# Minibinder design against Martelella gamma-glutamylcyclotransferase

The starting design is a 72-residue minibinder that lays two helices and a C-terminal tail against gamma-glutamylcyclotransferase from Martelella.

Target sequence: MKTFIYFSYGSNMLTERLEARCPSAIVIGAARLAGYGLRFTKLSDRDMSAKATIAPAVEERVFGVLYEIDLAELADLDRAEGAPKGYRRVELDGFERLSDRARQPAITYVEQPDHHDPKLRPYDWYLALVLAGARQNDLPADYIDGIAAQAFAVDPDPERKTRNEALVLLEKAGFTADGDFR

Starting binder sequence: MIELRNLEDLEEALAEFERDFPTDAPHTKEVFQSYLADIKSEEDVERVLGKAQRFLDVYYKDPDGGGYYDDQ

Modelled complex:
């Protein structure tokens, strides 16, 4: 069976969320990408909020989760991420696994230029998913603190399906679903 | 689907959006008012109209679409 390796730095770090889209996903472990920074600047055409991306940043690094996924699910992952419209899939070879410091090539997603918007904020529930995944995978405490300090918007729509799906996943994974991040 | 050719079309489309989806509309209108305040050129107008067109096309097709994350 052929597989691909995927690096998640956003809400897909929460394994329950990624498995809902890619049932074959298996966690390899946490990894680090030097020379990039985590940003919440990717415009969502769905809800006009910011989602996560990564961008070159010489003195920064991104932590995330490596997954092994059945190659048959690559098209499903692209579709779920809205690639190539809002994100583009890239292959990078600079990931370093935290467990053994080995280099691991993987695909990831970066925002398209026309979906870059630094004025937007992530919704509370989206930031909660990112924090939950970071905590679930034991990312460094100072990195998690940086994510927890991210300015966010409270989602005004109690019936938004994507919000409610996020709350279900957070509860299933044992995390608080109220969007109050500390 | 409304085709947005100018800022007047955008204003009308946002008013219709507010009538159709009143709980989400205040956030969306605030975002687009911020974009409008930053317009300095015709290129900026085209960018704002493009953002609005994409949003409205996506939202009306599936207002709360599950399983389509468009987010990392």
């Amino acid at each position: 069976m052929k597989t691909f390796i995927y690096f998640s730095y956003g809400s897909n770090m929460l394994t329950e969320r990624l498995e809902a889209r890619c049932p074959s996903a298996i966690v390899i472990g946490a990894a680090r990408l030097a020379g990039y920074g985590l940003r919440f600047t990717k415009l969502s055409d769905r809800d006009m909020s910011a989602k996560a991306t990564i961008a070159p940043a010489v003195e920064e690094r991104v932590f995330g989760v490596l997954y092994e996924i059945d190659l048959a699910e690559l098209a499903d992952l692209d579709r779920a991420e809205g690639a190539p419209k809002g994100y583009r899939r890239v292959e990078l070879d600079g990931f370093e696994r935290l467990s053994d410091r080995a280099r691991q090539p993987a695909i990831t997603y970066v925002e398209q230029p026309d979906h870059h918007d630094p004025k937007l904020r992530p919704y509370d529930w989206y930031l909660a998913l990112v924090l939950a995944g970071a905590r679930q995978n034991d990312l460094p405490a100072d990195y998690i603190d940086g994510i927890a300090a991210q300015a966010f918007a409270v989602d005004p729509d109690p019936e938004r399906k994507t919000r409610n799906e996020a709350l279900v996943l957070l509860e299933k994974a044992g995390f608080t679903a109220d969007g109050d991040f500390r | 689907m409304i085709e947005l050719r100018n800022l007047e079309d955008l204003e009308e489309a946002l008013a219709e959006f507010e009538r159709d989806f009143p709980t989400d509309a205040p956030h969306t209108k605030e975002v687009f008012q911020s974009y409008l305040a930053d317009i300095k050129s015709e290129e900026d107008v085209e960018r704002v109209l493009g953002k609005a067109q994409r949003f409205l096309d996506v939202y009306y097709k599936d207002p709360d679409g599950g399983g389509y994350y468009d987010d990392q």

Binder helices 2 and 3 flank the target segment from D45 to M48, with F32, Y35 and F55 gathered around target M48. Nearby, the binder forms salt bridges to target D45, D117, K119 and R160. The acidic tail runs past target K42 and R17 and ends with Q72 among target Y6, Y9, Y87 and Y109.

All structures and binding outcomes here are computed, and none has been measured. Each mutant is compared with its parent, the best design up to that point. Target residues are labelled as such, and all others are the binder's.

## Y35H and D38Y

In helix 2, Y35 rests against target M48 and hydrogen-bonds to target D117, while D38 pairs with target K119. If Y35H and D38Y are applied, predicted binding drops sharply. The mutant cannot be placed reliably on the target, so its contacts are unknown. Losing the tyrosine's reach, the salt bridge or both could be responsible.

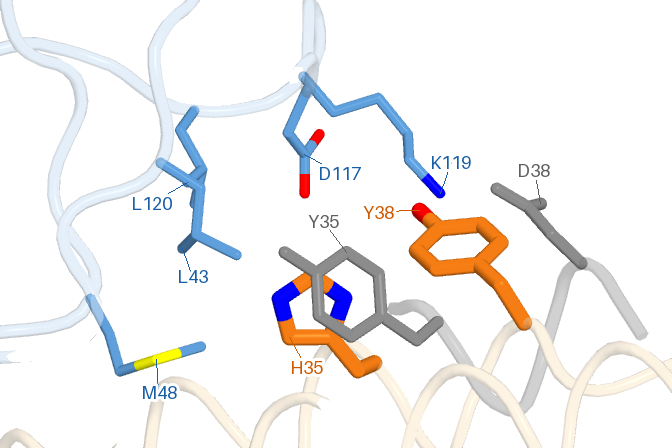
Y35H and D38Y near target M48, D117 and K119, with old side chains in gray, new ones in orange and target residues in blue. These views use one predicted model apiece and draw its polar contacts as dashes; the text goes by what most predictions agree on, which may be fewer bonds.

## D38Q, D64N and Y69H

Here D38 gives up its charge, as does D64, a loop residue against target K161. Tail residue Y69 lies on target R21 and shares a backbone hydrogen bond with target A80. With D38Q, D64N and Y69H, the binder likely ranks far below the parent. No dependable pose emerges. Neutralizing two acids beside target lysines may weaken attraction, but the substitutions cannot be separated.

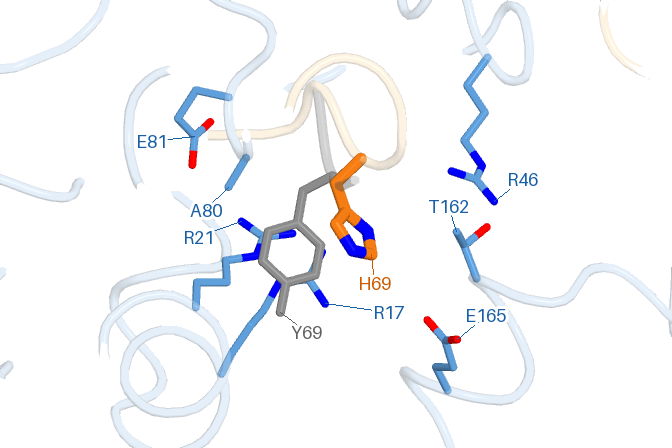
Y69H with target R17, R21 and A80.

## T28I

T28, in helix 2, makes no consistent contact with the target. In the presence of T28I, predicted binding appears greatly enhanced. The isoleucine reaches target M48, and a larger nonpolar side chain probably helps bury that methionine. H27 loses its packing against target Y123, evidently a tolerable cost. T28I is carried forward.

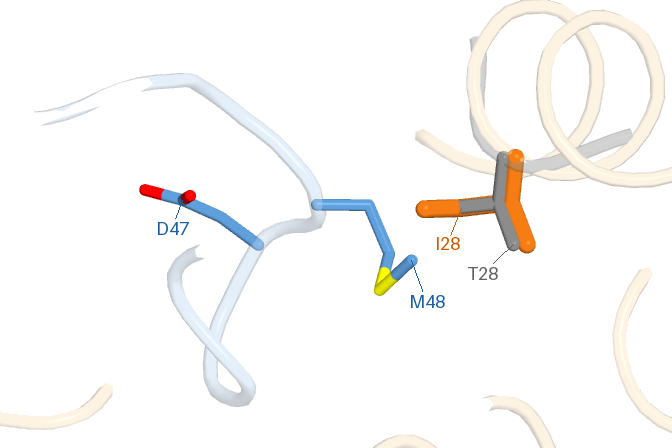
T28I beside target D47 and M48.

## V31A, V58Y and Y69E

V31 contacts target M48 and L120, V58 in helix 3 lies against target D45 and R46, and Y69 holds its backbone bond to target A80. The V31A, V58Y, Y69E mutant is predicted to perform far worse than the parent. Y58 adds a hydrogen bond to target K85, and E69 pairs with target R17 and R21, though it sits near the like charge of target E165 and loses the backbone bond. A31 leaves M48 and only grazes L120. The new polar contacts apparently cannot offset these losses.

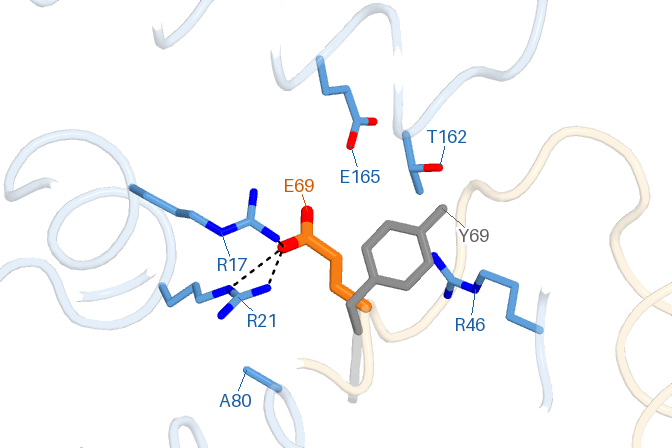
Y69E among target R17, R21, A80 and E165.

## H27M and Y69E

H27, in helix 2, hydrogen-bonds to target Y123 and the backbone of target M48, while Y69 bonds to the backbone of target A80. For the H27M, Y69E mutant, predicted binding strength shrinks. M27 merely leans on Y123, and E69 touches target T162, this time without salt bridges. Both positions give up hydrogen bonds, so either could explain the decline.

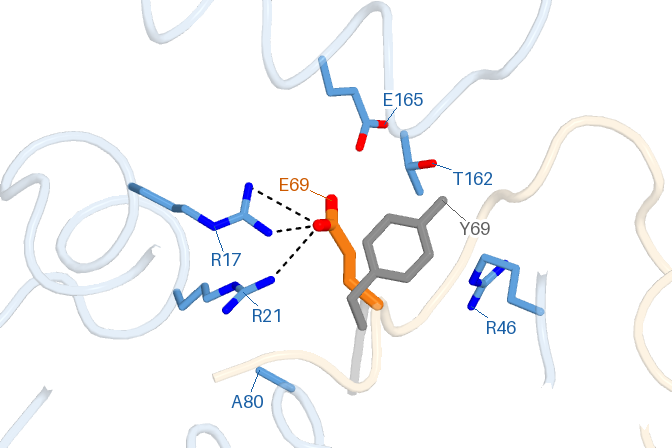
Y69E with target R21, A80 and T162.

## V31I and K51I

V31 sits against target M48 and L120. Binder K51, in helix 3, touches target L43 and forms a salt bridge with target D117. If V31I and K51I are applied, predicted binding goes up. I31 keeps the valine's partners, while I51 contacts L43 and now M48 too. Fuller hydrophobic enclosure of the methionine plausibly outweighs the lost salt bridge, although neither substitution is tested alone. Both enter the parent.

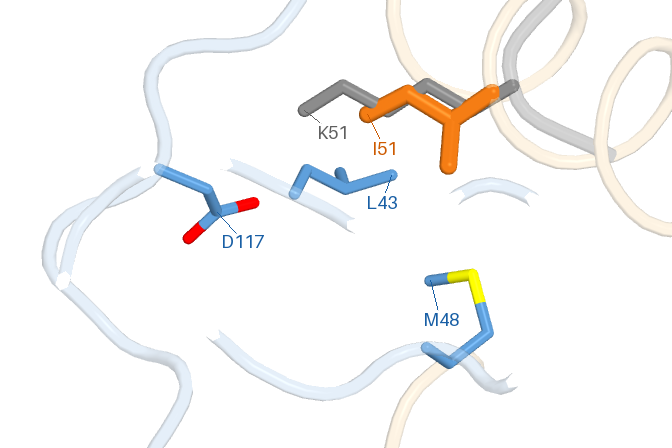
K51I next to target L43, M48 and D117.

## D64S

In this parent, D64 forms a salt bridge with target K161. With D64S, the binder likely ranks alongside the parent. Serine stays against the lysine and makes a backbone hydrogen bond to it, suggesting that this loop position can do without a charge. The parent keeps D64.

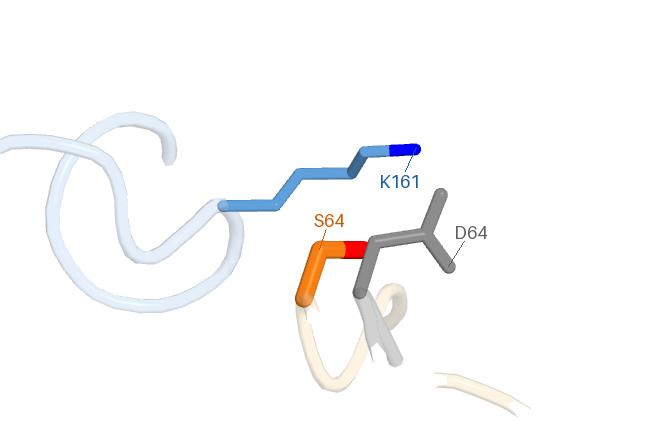
D64S beside target K161.

## D38F

D38 still pairs with target K119. In the presence of D38F, predicted binding appears diminished. Phenylalanine only brushes the lysine and offers nothing to replace the charge pair. This single substitution suggests that the salt bridge is useful, and that its removal contributed to the setbacks in the earlier D38Y and D38Q mutants.

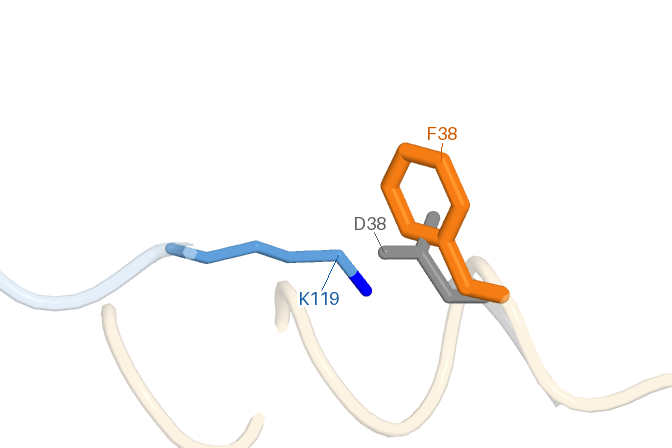
D38F beside target K119.

## I31V, G65A and D71A

I31 contacts target M48 and L120, and the backbone of loop residue G65 bonds to target R46. Tail residue D71 pairs with target R17 and R21 and lies against target K51 and Y126. The I31V, G65A, D71A mutant is predicted to perform worse than the parent. A65 preserves its backbone bond, but V31 loses M48, and A71 exchanges its salt bridges for a backbone bond to R21. Thinner packing and lost charge pairing are both plausible causes.

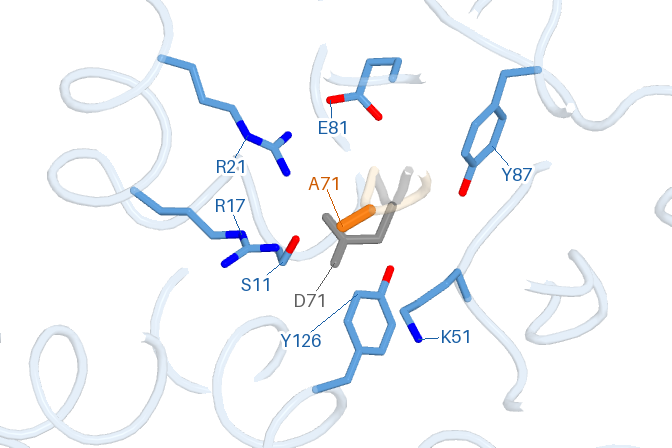
D71A with target R17, R21, K51 and Y126.

## R47D and D71E

R47, in helix 3, pairs with target D117 and bonds to the backbone of target H116, while D71 engages target R17 and R21. For the R47D, D71E mutant, predicted binding strength persists. Binder D47 has no lasting target contact, whereas E71 retains the R17 salt bridge and packing on target K51 and Y126. The arginine's contacts seem dispensable, and either acid seems to fit at 71. Neither substitution is kept.

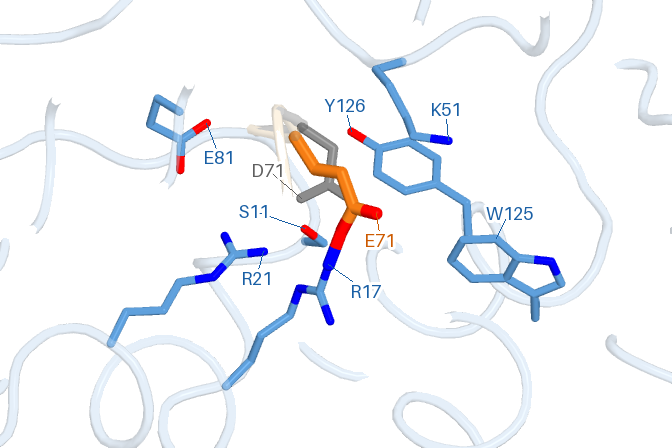
D71E with target R17, R21, K51 and Y126.

## Y68N, D70N and Q72Y

In the tail, Y68 contacts target R46, R79 and A80, and D70 bonds to target K42, S44 and A80. Q72 hydrogen-bonds to target Y6, S11, N12, E81 and Y87, partly through its backbone. If Y68N, D70N and Q72Y are applied, predicted binding stays about flat. Both asparagines make only glancing contact, and Y72 simply rests against E81. D71 leaves target R17 and takes over K42 and S44. That rearrangement may compensate in part, but the contacts do not fully explain the tolerance. The parent is unchanged.

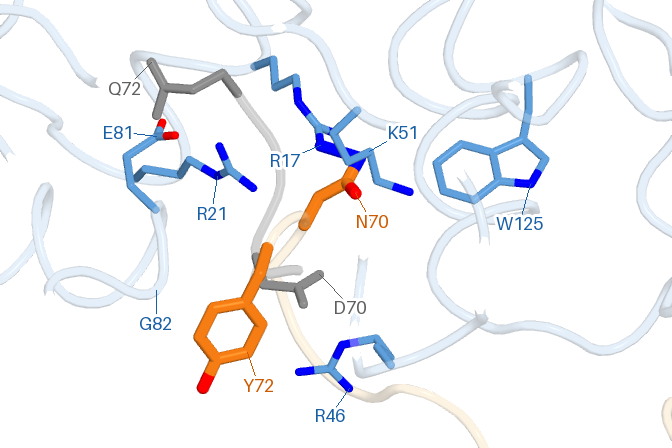
Q72Y and D70N near target R17, R21 and E81, with the old binder laid onto the new pose.

## R47Y and F55R

R47 engages target H116 and D117, while F55, also in helix 3, lies along target R46, D47 and M48. With R47Y and F55R, the binder likely ranks far below the parent. Its position on the target becomes uncertain. Because the R47D mutant held level, suspicion falls on F55R, which would put a charge into the packing around M48. A poor fit for Y47 remains possible.

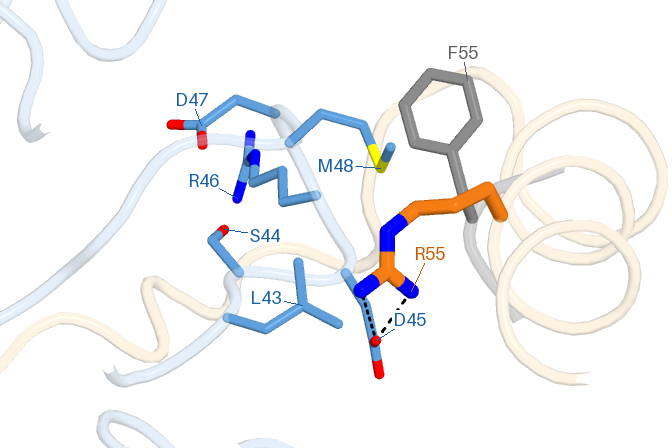
F55R beside target R46, D47 and M48.

## R54G and Y68M

R54, in helix 3, forms a salt bridge with target D45 and hydrogen-bonds to target H115 and the backbone of target D114. Y68 rests on target R79 and A80. In the presence of R54G and Y68M, predicted binding appears diminished. G54 hardly reaches D45, and M68 keeps only a backbone bond to target R46. Since Y68 was replaced earlier without an overall cost, R54G is the likelier cause, and glycine may also loosen the helix.

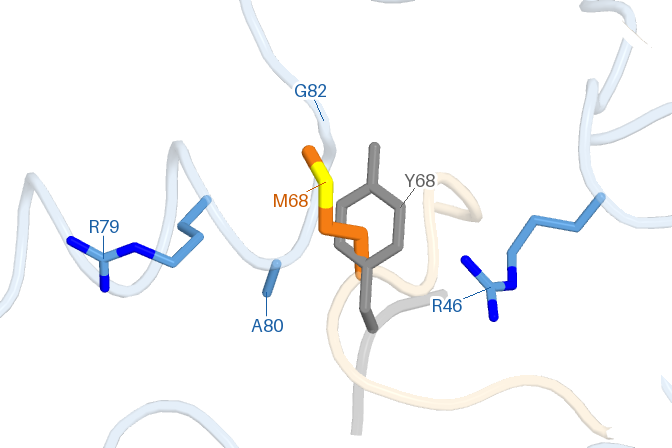
Y68M near target R46, R79 and A80.

## V58I

V58 lies against target D45 and R46. The V58I mutant is predicted to perform on par with the parent. Isoleucine has the same partners, while R54, a helical turn away, loses its bond to target D114 and its packing on target H115. The extra methylene seems to buy little on this polar surface, and valine stays.

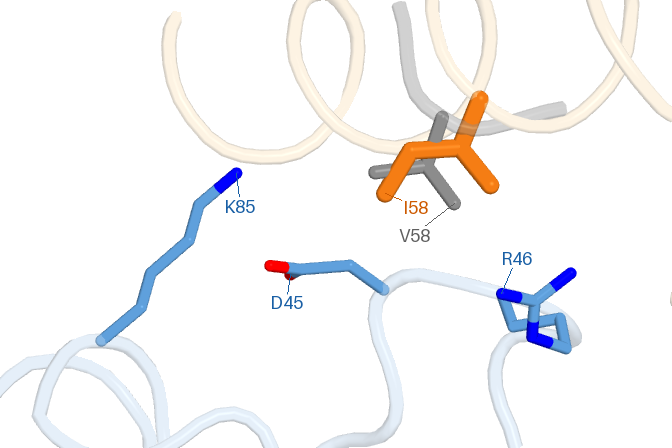
V58I against target D45 and R46.

## D24S, I31R and Q72E

D24, in helix 2, pairs with target R160 while sitting near target D157. I31 contacts target M48 and L120, and Q72 hydrogen-bonds to target Y6 and E81. For the D24S, I31R, Q72E mutant, predicted binding strength shrinks greatly. S24 loses the salt bridge. R31 bonds to the M48 backbone but brings charge between nonpolar side chains, and E72, though well hydrogen-bonded, sets an acid beside E81. Any of these could contribute.

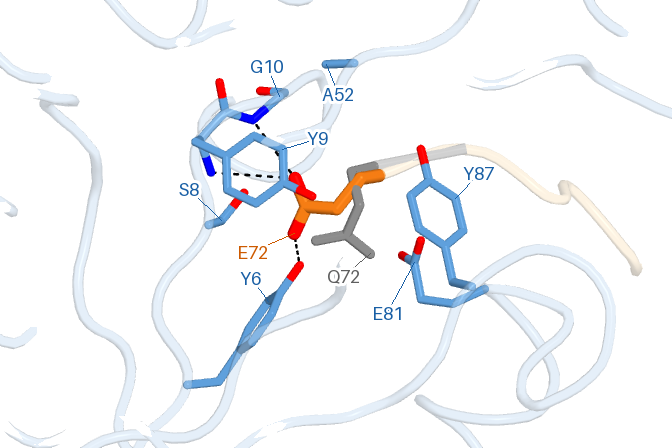
Q72E among target Y6, Y9, G10, E81 and Y87.

## D24E

D24 lies between the opposite charges of target R160 and D157. If D24E is applied, predicted binding stays flat. The longer acid loses the R160 salt bridge and settles against D157, which suggests that the bridge adds little by itself. The parent retains D24.

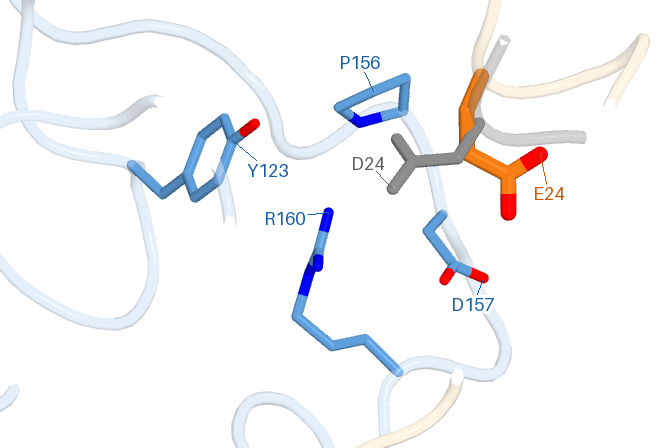
D24E near target D157 and R160.

## H27R, I39A and Y59K

H27 now hydrogen-bonds to target Y123 and touches target P156. Loop residue I39 has no regular target contact, and Y59 in helix 3 grazes target R46 and R160. With H27R, I39A and Y59K, the binder likely ranks above the parent. R27 keeps Y123 and adds hydrogen bonds to the backbone of target D47 and M48. A39 makes no steady contact, and K59 approaches the like charge of R160. Arginine's long reach and hydrogen-bond donors offer the best explanation, though H27R is not isolated. All three are carried forward.

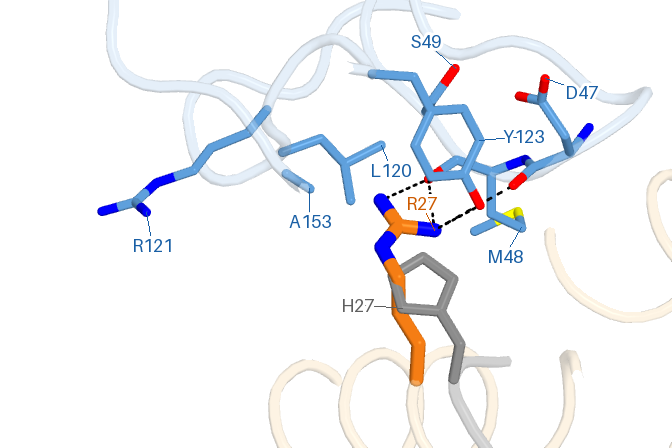
H27R with target D47, M48 and Y123.

## I28V

I28 sits against target M48. In the presence of I28V, predicted binding appears unaffected. Valine no longer contacts the methionine consistently, and R27 loses its bond to target D47. Given the large gain from T28I, nonpolar character may matter more than reach here, or I31 and I51 may now cover M48 well enough. Isoleucine is retained.

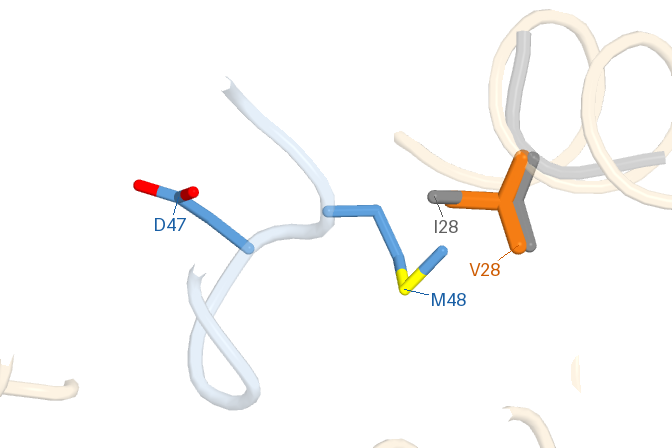
I28V beside target D47 and M48.

## The resulting design and what the target favors

The best design combines H27R, T28I, V31I, I39A, K51I and Y59K. It is predicted to bind far better than the start, with a confidently modelled interface.

Final binder sequence: MIELRNLEDLEEALAEFERDFPTDAPRIKEIFQSYLADAKSEEDVERVLGIAQRFLDVKYKDPDGGGYYDDQ

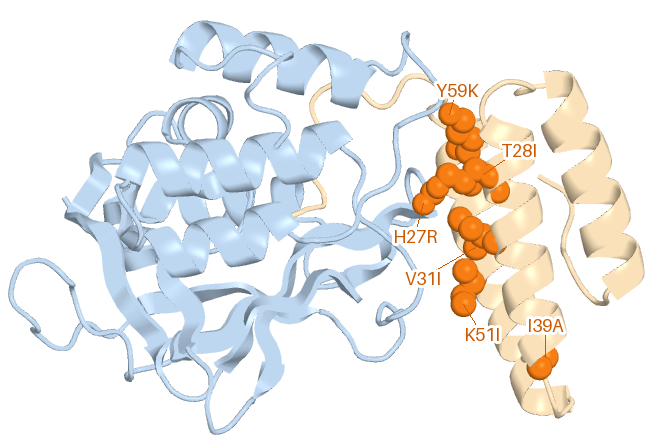
The final complex, with the target in pale blue, the binder in pale orange and side chains that differ from the start as orange spheres.

Above all, the predictions favor a hydrophobic collar around target M48, built from isoleucines at binder positions 28, 31 and 51 and aromatic F32, Y35 and F55. Position 28 has the clearest evidence and also accepts valine in the final design. Mutants that shrink 31 or place arginine at 31 or 55 fare worse, always alongside other substitutions.

Around that collar, the predictions favor an acid at 38 for target K119, arginine at 54 for target D45, and a long hydrogen-bond donor at 27 for the backbone of target D47 and M48. Only the preference at 38 is tested alone. Positions 24, 47, 58 and 64 each tolerate some change.

The tail can rearrange without a predicted cost, but the safer choices are tyrosine at 69, an acid at 71 for target R17, and a neutral side chain at 72 beside target E81. The predictions argue against giving up packing around M48 for added polar contacts elsewhere.